# Substitutions in a helical minibinder against a DUF1572 protein

The target is a DUF1572 domain-containing protein from Bacteroidota, and the sequence used here may be a single domain of it. The site is largely a surface of helices, with charged side chains set among nonpolar patches. The binder is an 80-residue minibinder that faces this surface with its first and third helices.

Target sequence: MNIEDIKGVRTQFEYYRTLADKTILIFSQDELNHKVSDGSNSIAMIMRHITGNLLSRFTNFFTEDGDKPWRNRDDEFQDGIYDKHELITNWDKAWNVLFQTLDSITEENINTVVKIRNQNHTVAEALYRQLAHYPYHIGQIVFIGKMIRNTEWQSLSIPKNMSKEYNKEVYNYTK

Starting binder sequence: SRKERENLFINAGYIAFVAELRFEVRMARVKARDSGSPGDEAELQELKSRLSALAREFRQVAIEQGNDDAVFTADYLAPL

The predicted pose of the binder on its target:
């Protein structure tokens, strides 16, 4: 991996962050905390997991193990009702830590060996590990978001089989 | 209600456009920093200006709706 490859890695992280934001930001606090079924994860839980993982991996990236002693992975998935504004604020902060880390990679440090759970990683291996991990979870966020939109947003409207006149009025009004 | 549904679609539209414009600003920022080009810097400033204008417009719409969550979202999406 060379410095030019960092641009491609950044583009992918920015793309997936944007995809998640487009899904996350349209939902109320109740919708973010909605579980599709008992034992499933809400969008809020997945956001907390990505946030915690970002902070653990990328805080002091070159000098500290990517598995921080303060990280509590089980707490990220703990049942609860999480505040939307806190979720969004922590989400943004954590992504900024990643992008600041990418900005700090130079020809002088790109060959550094870092540790995650005491296992050696090149900078490339550490980045690719997370570039595979976050899109997996963002795919889950997008899928849950589509389920909520299909169920919850339709409940705000007249039933699907109501007259085309009603649906036409809504579309015209939103132009 | 009809008005509530219309506001959700309006807000979803603003969020999608502002989020996409934020992505363009982030990419333009990297490009301008790497090149040092006045043309790339001018493009960055143009995109930031459009982002600020669109975020302010969304914020005002959210205020008129009485929607505090949408106001927070507009502020979160404010220029980088």
């Amino acid at each position: 991996m060379n410095i030019e490859d960092i641009k491609g890695v950044r583009t992918q992280f920015e793309y997936y962050r944007t995809l998640a934001d487009k899904t996350i930001l349209i939902f109320s606090q109740d919708e973010l905390n909605h579980k599709v079924s008992d034992g499933s994860n809400s969008i809020a839980m997945i956001m907390r997991h990505i946030t915690g993982n970002l902070l653990s991996r990328f805080t002091n990236f070159f000098t500290e193990d990517g598995d921080k002693p303060w990280r509590n992975r089980d707490d990220e998935f703990q049942d609860g009702i999480y505040d939307k504004h806190e979720l969004i604020t922590n989400w943004d902060k954590a992504w900024n830590v990643l992008f600041q880390t990418l900005d700090s990679i130079t020809e002088e440090n790109i060959n550094t060996v870092v540790k995650i759970r005491n296992q050696n990683h090149t900078v490339a291996e550490a980045l690719y590990r997370q570039l595979a991990h976050y899109p997996y979870h963002i795919g889950q966020i997008v899928f849950i978001g589509k389920m909520i939109r299909n169920t919850e947003w339709q409940s705000l409207s007249i039933p699907k089989n109501m007259s085309k006149e009603y649906n036409k009025e809504v579309y015209n009004y939103t132009k | 209600s009809r008005k509530e549904r219309e506001n959700l679609f309006i807000n979803a539209g603003y969020i999608a456009f502002v989020a996409e414009l934020r992505f363009e600003v982030r990419m333009a920022r990297v490009k301008a920093r790497d090149s040092g080009s006045p043309g790339d810097e001018a493009e960055l400033q143009e995109l930031k200006s459009r982002l600020s204008a669109l975020a302010r417009e969304f914020r005002q719409v959210a205020i008129e709706q009485g929607n505090d969550d949408a106001v927070f979202t507009a502020d979160y999406l404010a220029p980088l």

In the starting design, binder helix 1 runs along the target helix carrying K7, R10, E14, R17, K22 and L25. Binder helix 3 also reaches target L25, along with another target helix carrying K84, H85, I88 and D92. Each trial makes one or more substitutions in the current lead, meaning the best design so far, and is compared with it. All structures and binding outcomes here are computed, and none has been measured.

## Helix 3 and the patch around target L25

Trial 1 puts D69→H on the binder, and predicted affinity falls far below that of the starting design. Binder D69, in helix 3, rests against target K84 and hydrogen-bonds to target H85. With histidine there, the binder cannot be placed on the target with confidence, so there are no new contacts to read. A small carboxylate suits a spot beside a lysine and a histidine, and a bulkier, mostly neutral ring is probably a poor replacement. The starting design remains the current lead.

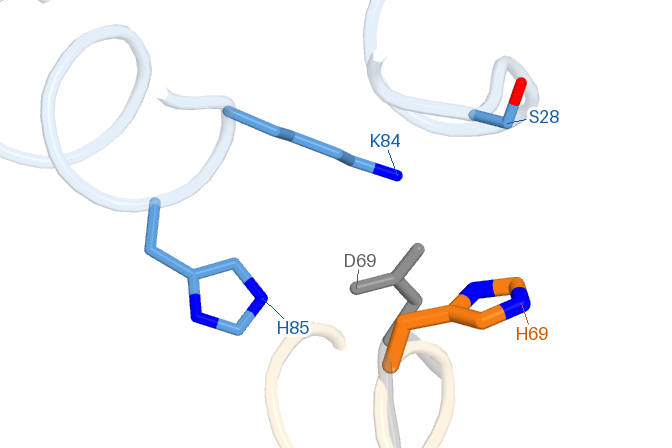
Binder D69→H, laid onto the earlier design's pose near target S28, K84 and H85, with the old side chain gray, the new one orange and target residues blue. These views use one predicted model apiece and draw its polar contacts as dashes; some don't hold up in repeat predictions, and the text doesn't count them.

With T73→F in trial 2, affinity for the target is expected to drop sharply. Binder T73, one turn along helix 3, sits against target L25, whereas the phenylalanine variant has no reliable bound arrangement. A leucine is ordinarily a good neighbour for an aromatic ring, so the likely trouble is space: binder I15, Y76 and L77 already crowd around the same residue. Threonine stays.

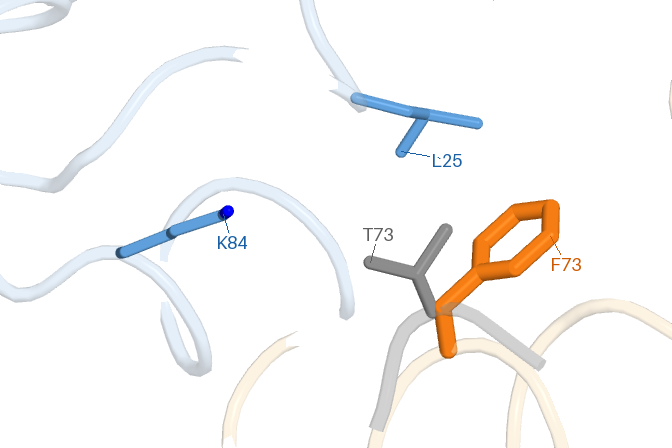
Binder T73→F with target L25 and K84.

Trial 3, I15→W, is flagged for a large loss of predicted affinity. Binder I15 reaches from helix 1 to target L25 and I26, an aliphatic side chain on an aliphatic patch. The tryptophan variant yields no trustworthy complex. Taken with the previous trial, this suggests that the surfaces around target L25 fit too closely to admit another large ring, and the substitution is dropped.

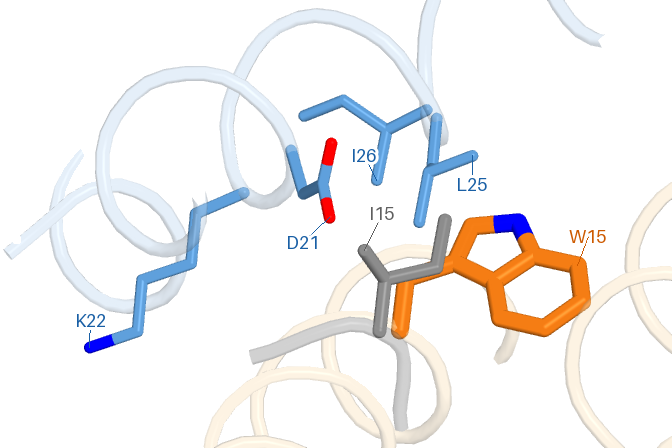
Binder I15→W with target D21, K22, L25 and I26.

## Along helix 1

The thing to know about R2→L, in trial 4, is that it leaves the modelled interaction about where it was. Binder position 2 lies at the very beginning of helix 1, and neither arginine nor leucine makes a lasting contact with the target. Trading a charge for a nonpolar group seems to matter little where the side chain has no partner. The current lead keeps R2.

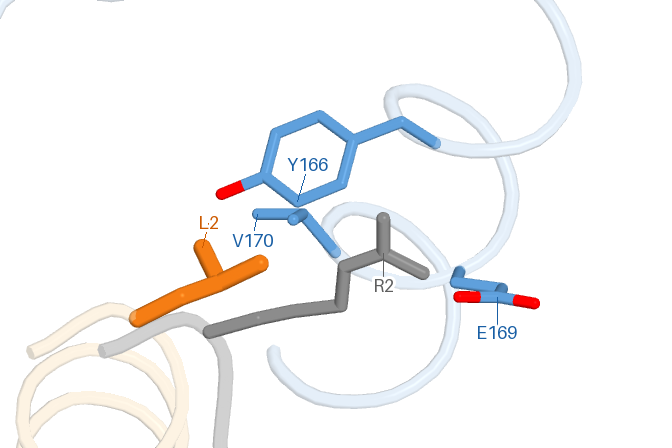
Binder R2→L with target Y166, E169 and V170.

In silico, the E20→D of trial 5 should raise affinity by a wide margin. Binder E20, in helix 1, lies against target K22 and forms a salt bridge with it. Aspartate keeps the salt bridge, although in this model it gives up the packing. One reading is that a side chain shorter by a methylene holds the charge in place with less crowding and less flexibility to lose, but the contacts alone do not explain so large a gain. The D20 variant becomes the current lead.

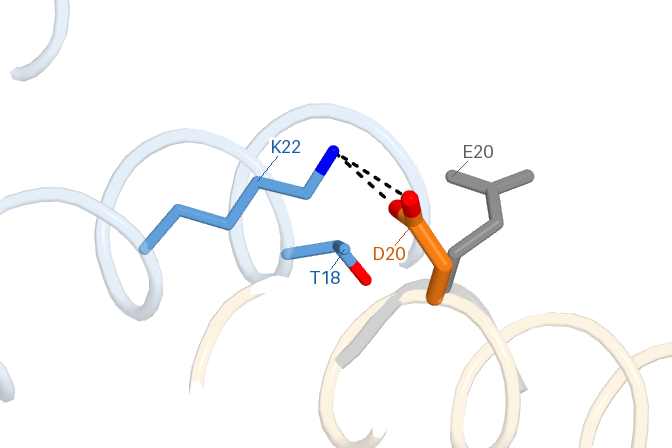
Binder E20→D with target T18 and K22.

Trial 6 combines R5→H/D20→K/F23→L, and computed affinity is far lower than for the current lead. All are in helix 1, where binder R5 touches target L156, binder D20 pairs with target K22, and binder F23 lies across target E14, Y15 and T18. The variant finds no dependable placement. Lysine at position 20 would replace an attraction with a repulsion, and leucine at 23 would cover less surface than the ring. Both are plausible causes, but the blame cannot be divided among the three substitutions, and none is kept.

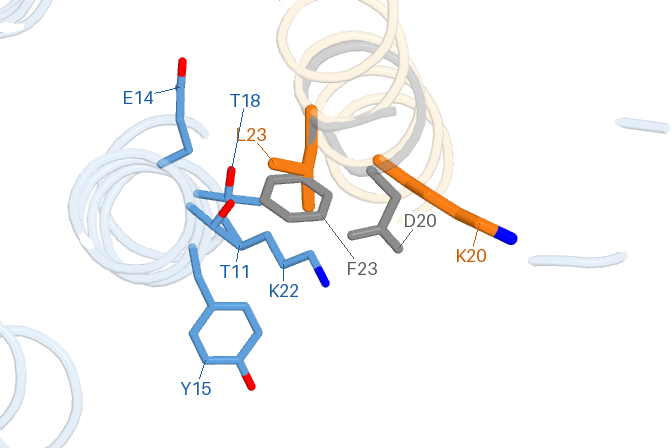
Binder F23→L and D20→K with target T11, E14, Y15, T18 and K22.

Given L8→R in trial 7, affinity is predicted to increase. Binder L8, early in helix 1, leans on target W153. Arginine preserves that contact while adding a salt bridge to target E31 and a hydrogen bond to the backbone of target I26. Binder A12 also settles against W153. Arginine probably suits this spot because its long stem can do the leucine's job while its charged tip reaches polar partners. R8 joins D20 in the current lead.

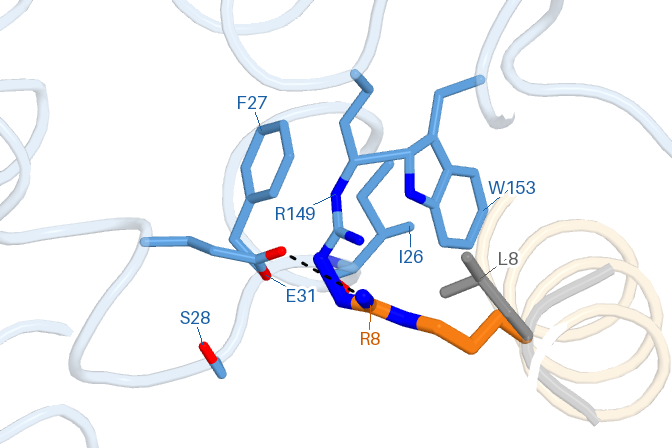
Binder L8→R, with the old binder laid onto the new pose, among target I26, F27, S28, E31, R149 and W153.

## The margins of the interface

For F17→A in trial 8, the affinity prediction comes back essentially flat. Binder F17, in helix 1, has no consistent target partner in the current lead. Alanine there touches E169, V170 and Y173 near the target's C terminus. Binder Y14 also meets target V170, while binder A16 contacts target Y173 and binder D20 hydrogen-bonds to it. Removing the ring may let this end of the target approach, but the added contacts bring no clear benefit, and the substitution is not adopted.

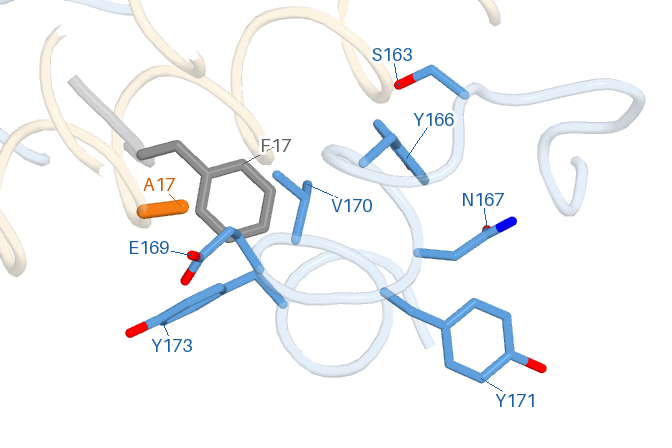
Binder F17→A with target residues including Y166, E169, V170 and Y173.

The main point about A53→Y, in trial 9, is that predicted binding hardly changes. Binder position 53 is in helix 2, away from the main contact face, and neither the methyl group nor the much larger phenol engages the target steadily. Extra bulk is apparently tolerated here without being useful. The current lead is unchanged.

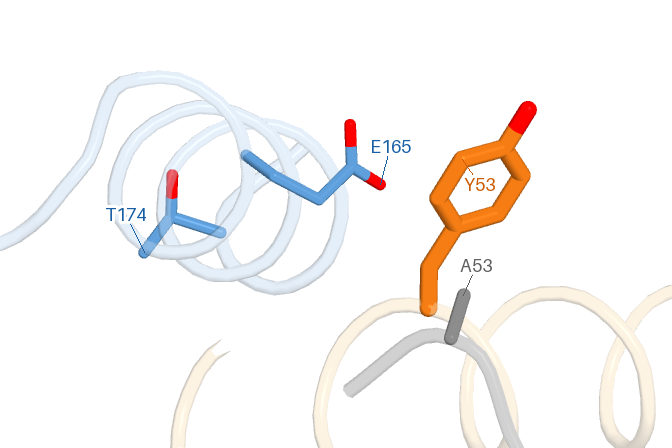
Binder A53→Y with target E165 and T174.

By computation, P79→N in trial 10 should raise affinity. The residue lies in the loop at the binder's C terminus and has no stable target contact as either proline or asparagine. The differences appear elsewhere: binder Y76 gains a hydrogen bond to target D21, and binder R22 gains a salt bridge to the same aspartate while coming close to the like-charged target R17. Releasing the proline's backbone constraint may let the end of helix 3 settle differently, though that is an indirect inference. N79 is carried forward.

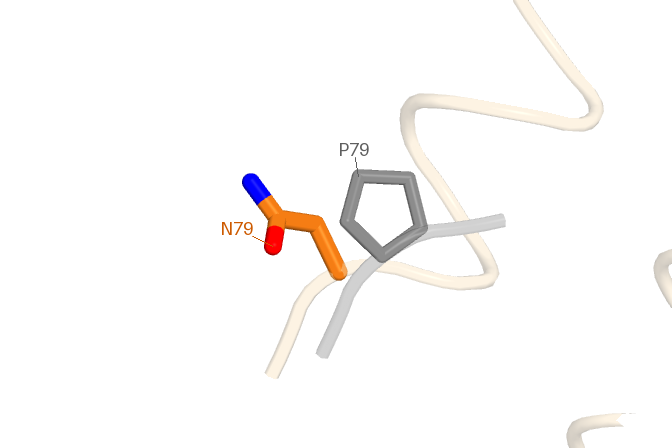
Binder P79→N, with no target residue near enough to be drawn.

Trial 11 places F17→A on this newer binder, and modelled affinity roughly matches the current lead. This time binder F17 starts out against target E169, and alanine instead meets target V170 and Y173. Binder Y14 and L54 pick up target V170, and binder R50 forms a salt bridge with target E169, but binder Y76 loses both its hydrogen bond and its packing with target D21. The gains and losses may cancel, or contacts with this end of the target may simply be worth little, as trial 8 suggests. The current lead stands.

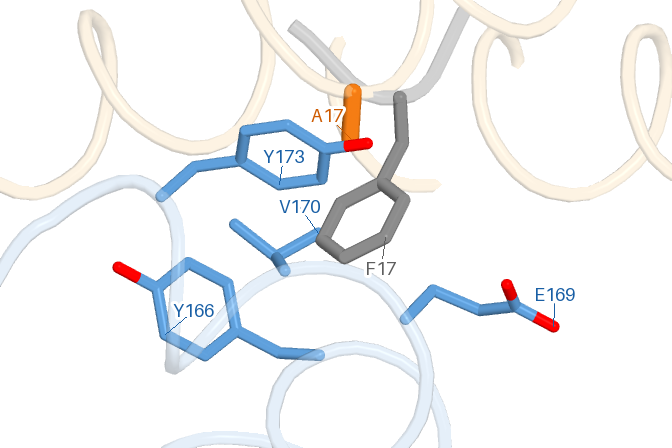
Binder F17→A with target Y166, E169, V170 and Y173.

With F9→K/F17→A/E43→R in trial 12, affinity is expected to go up. In helix 1, binder F9 contacts target W153 and P159, and lysine retains only W153. Binder position 17 loses its contact with target E169, and position 43, in helix 2, has no regular partner before or after. Elsewhere, binder R22 gains a salt bridge to target D92, and binder R26 comes near the like-charged target R10.

The binder becomes more positive and sheds two aromatic rings, but the local contacts offer no clear explanation for the gain. F17→A alone is about neutral, which hints at the other substitutions or at the combination, without singling out either. All three enter the current lead.

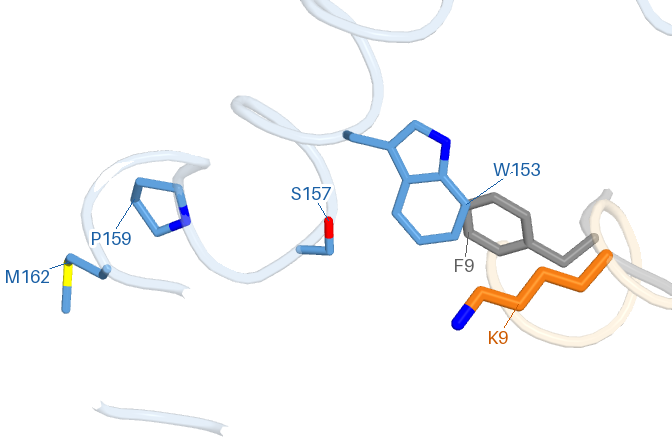
Binder F9→K with target W153, S157, P159 and M162.

## The target helix from R10 to L25

Trial 13, V30→H, registers as about level in predicted affinity. Binder V30, late in helix 1, lies against target R10, and histidine does the same. Binder R26 is no longer close to that arginine, but easing this like-charge approach brings no evident reward. The position seems able to take either a small branched group or a polar ring, and valine is retained.

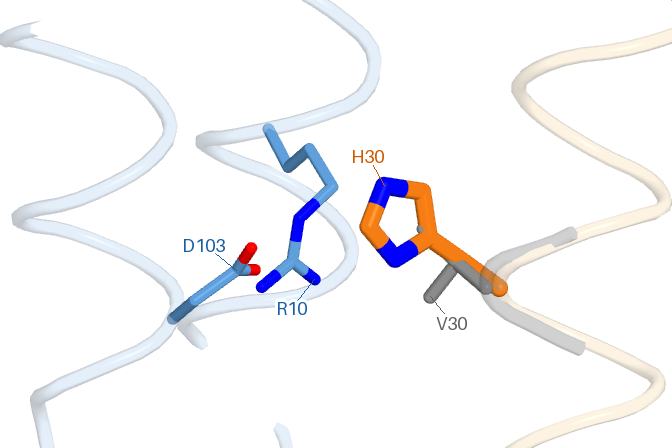
Binder V30→H with target R10 and D103.

What matters about Y76→A, in trial 14, is that it weakens the predicted interaction. From helix 3, binder Y76 hydrogen-bonds to target R17 and D21 and nestles against target D21, L25, I88 and D92. Alanine only grazes I88, and the binder shifts on the target. Binder A16 takes over from D20 in packing against target K22, and binder R26 moves away from target R10. Tyrosine probably fits because its ring fills the space between two target helices while its hydroxyl serves the polar rim, and a methyl group can do neither. Y76 stays.

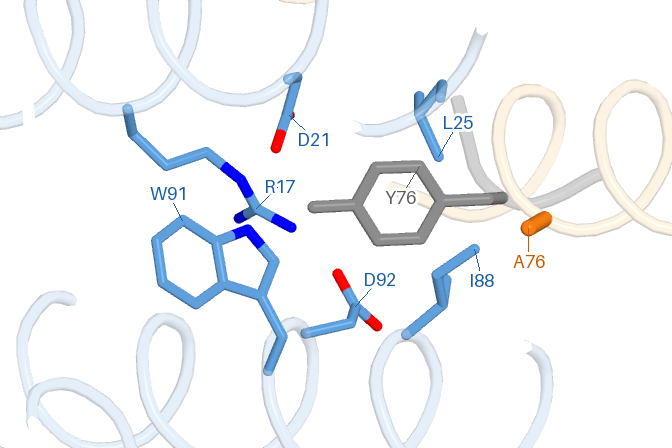
Binder Y76→A with target R17, D21, L25, I88, W91 and D92.

In the model, R26→K in trial 15 should make little difference to affinity. Binder R26, in helix 1, forms a salt bridge with target E14 and lies against E14 and F99, close to the positive target residues R10 and R17. Lysine keeps the E14 interactions and remains near R17, but no longer reaches F99 or R10. The packing of binder D20 on target K22 and the salt bridge from binder R22 to target D92 also lapse. A long cationic side chain paired with E14 appears sufficient, and the current lead keeps arginine.

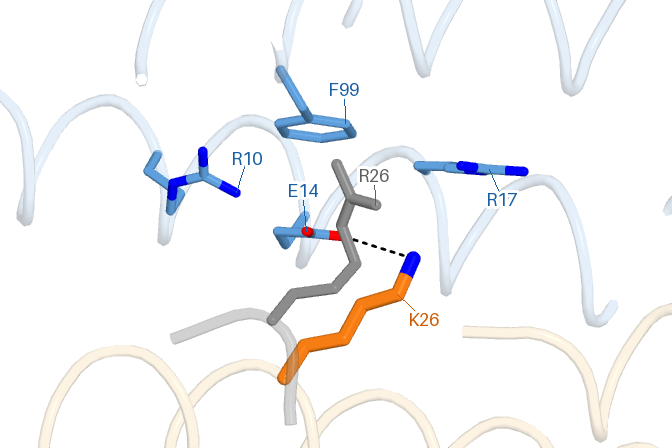
Binder R26→K with target R10, E14, R17 and F99.

Trial 16 introduces T73→A, and computed affinity is about that of the current lead. Alanine touches target L25 from helix 3, as threonine does. Binder D20 again loses its packing on target K22, and binder R22 its salt bridge to target D92, at no clear cost. Set beside the phenylalanine of trial 2, this suggests that position 73 needs to be small and has little use for the hydroxyl. Threonine is kept.

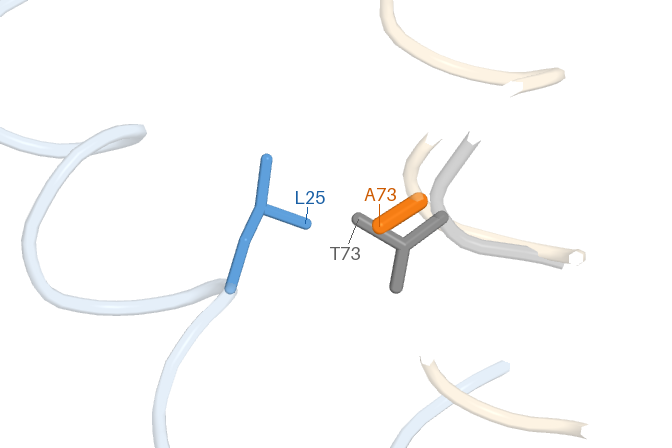
Binder T73→A with target L25.

## The interface as a whole

The best design in the series is the one from trial 12, which differs from the start by L8→R/F9→K/F17→A/E20→D/E43→R/P79→N. It is predicted to bind far better than the starting design, and its interface is modelled with confidence.

Final binder sequence: SRKERENRKINAGYIAAVADLRFEVRMARVKARDSGSPGDEARLQELKSRLSALAREFRQVAIEQGNDDAVFTADYLANL

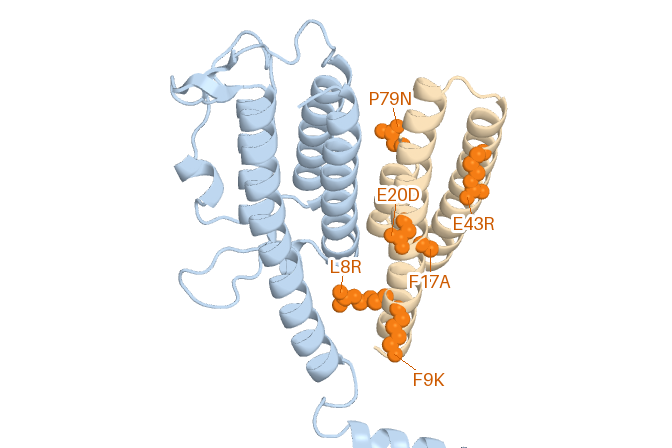
The whole final complex, with the target pale blue, the binder pale orange and the side chains that differ from the start shown as orange spheres.

Along binder helix 1, the predictions favor charges matched to their partners in both sign and reach. Aspartate is preferred to glutamate at position 20, opposite target K22. Arginine is preferred to leucine at position 8, where in the final complex it pairs with target E31 and E152, and either arginine or lysine serves at 26, opposite target E14. Binder F23 and M27 cover the target helix around E14, and binder R22, R33 and D34 add salt bridges, although none of these is tested alone.

Around target L25 and the neighbouring helix, the predictions favor a binder with isoleucine at 15, aspartate at 69, a small residue at 73 and tyrosine at 76, followed by asparagine in place of proline at 79. They are largely indifferent to the substitutions tried at binder positions 2, 30 and 53, and to extra contacts with the target's C-terminal stretch. They argue against large rings at 15 or 73, histidine at 69, trimming Y76 to alanine and, less certainly, a positive charge facing target K22.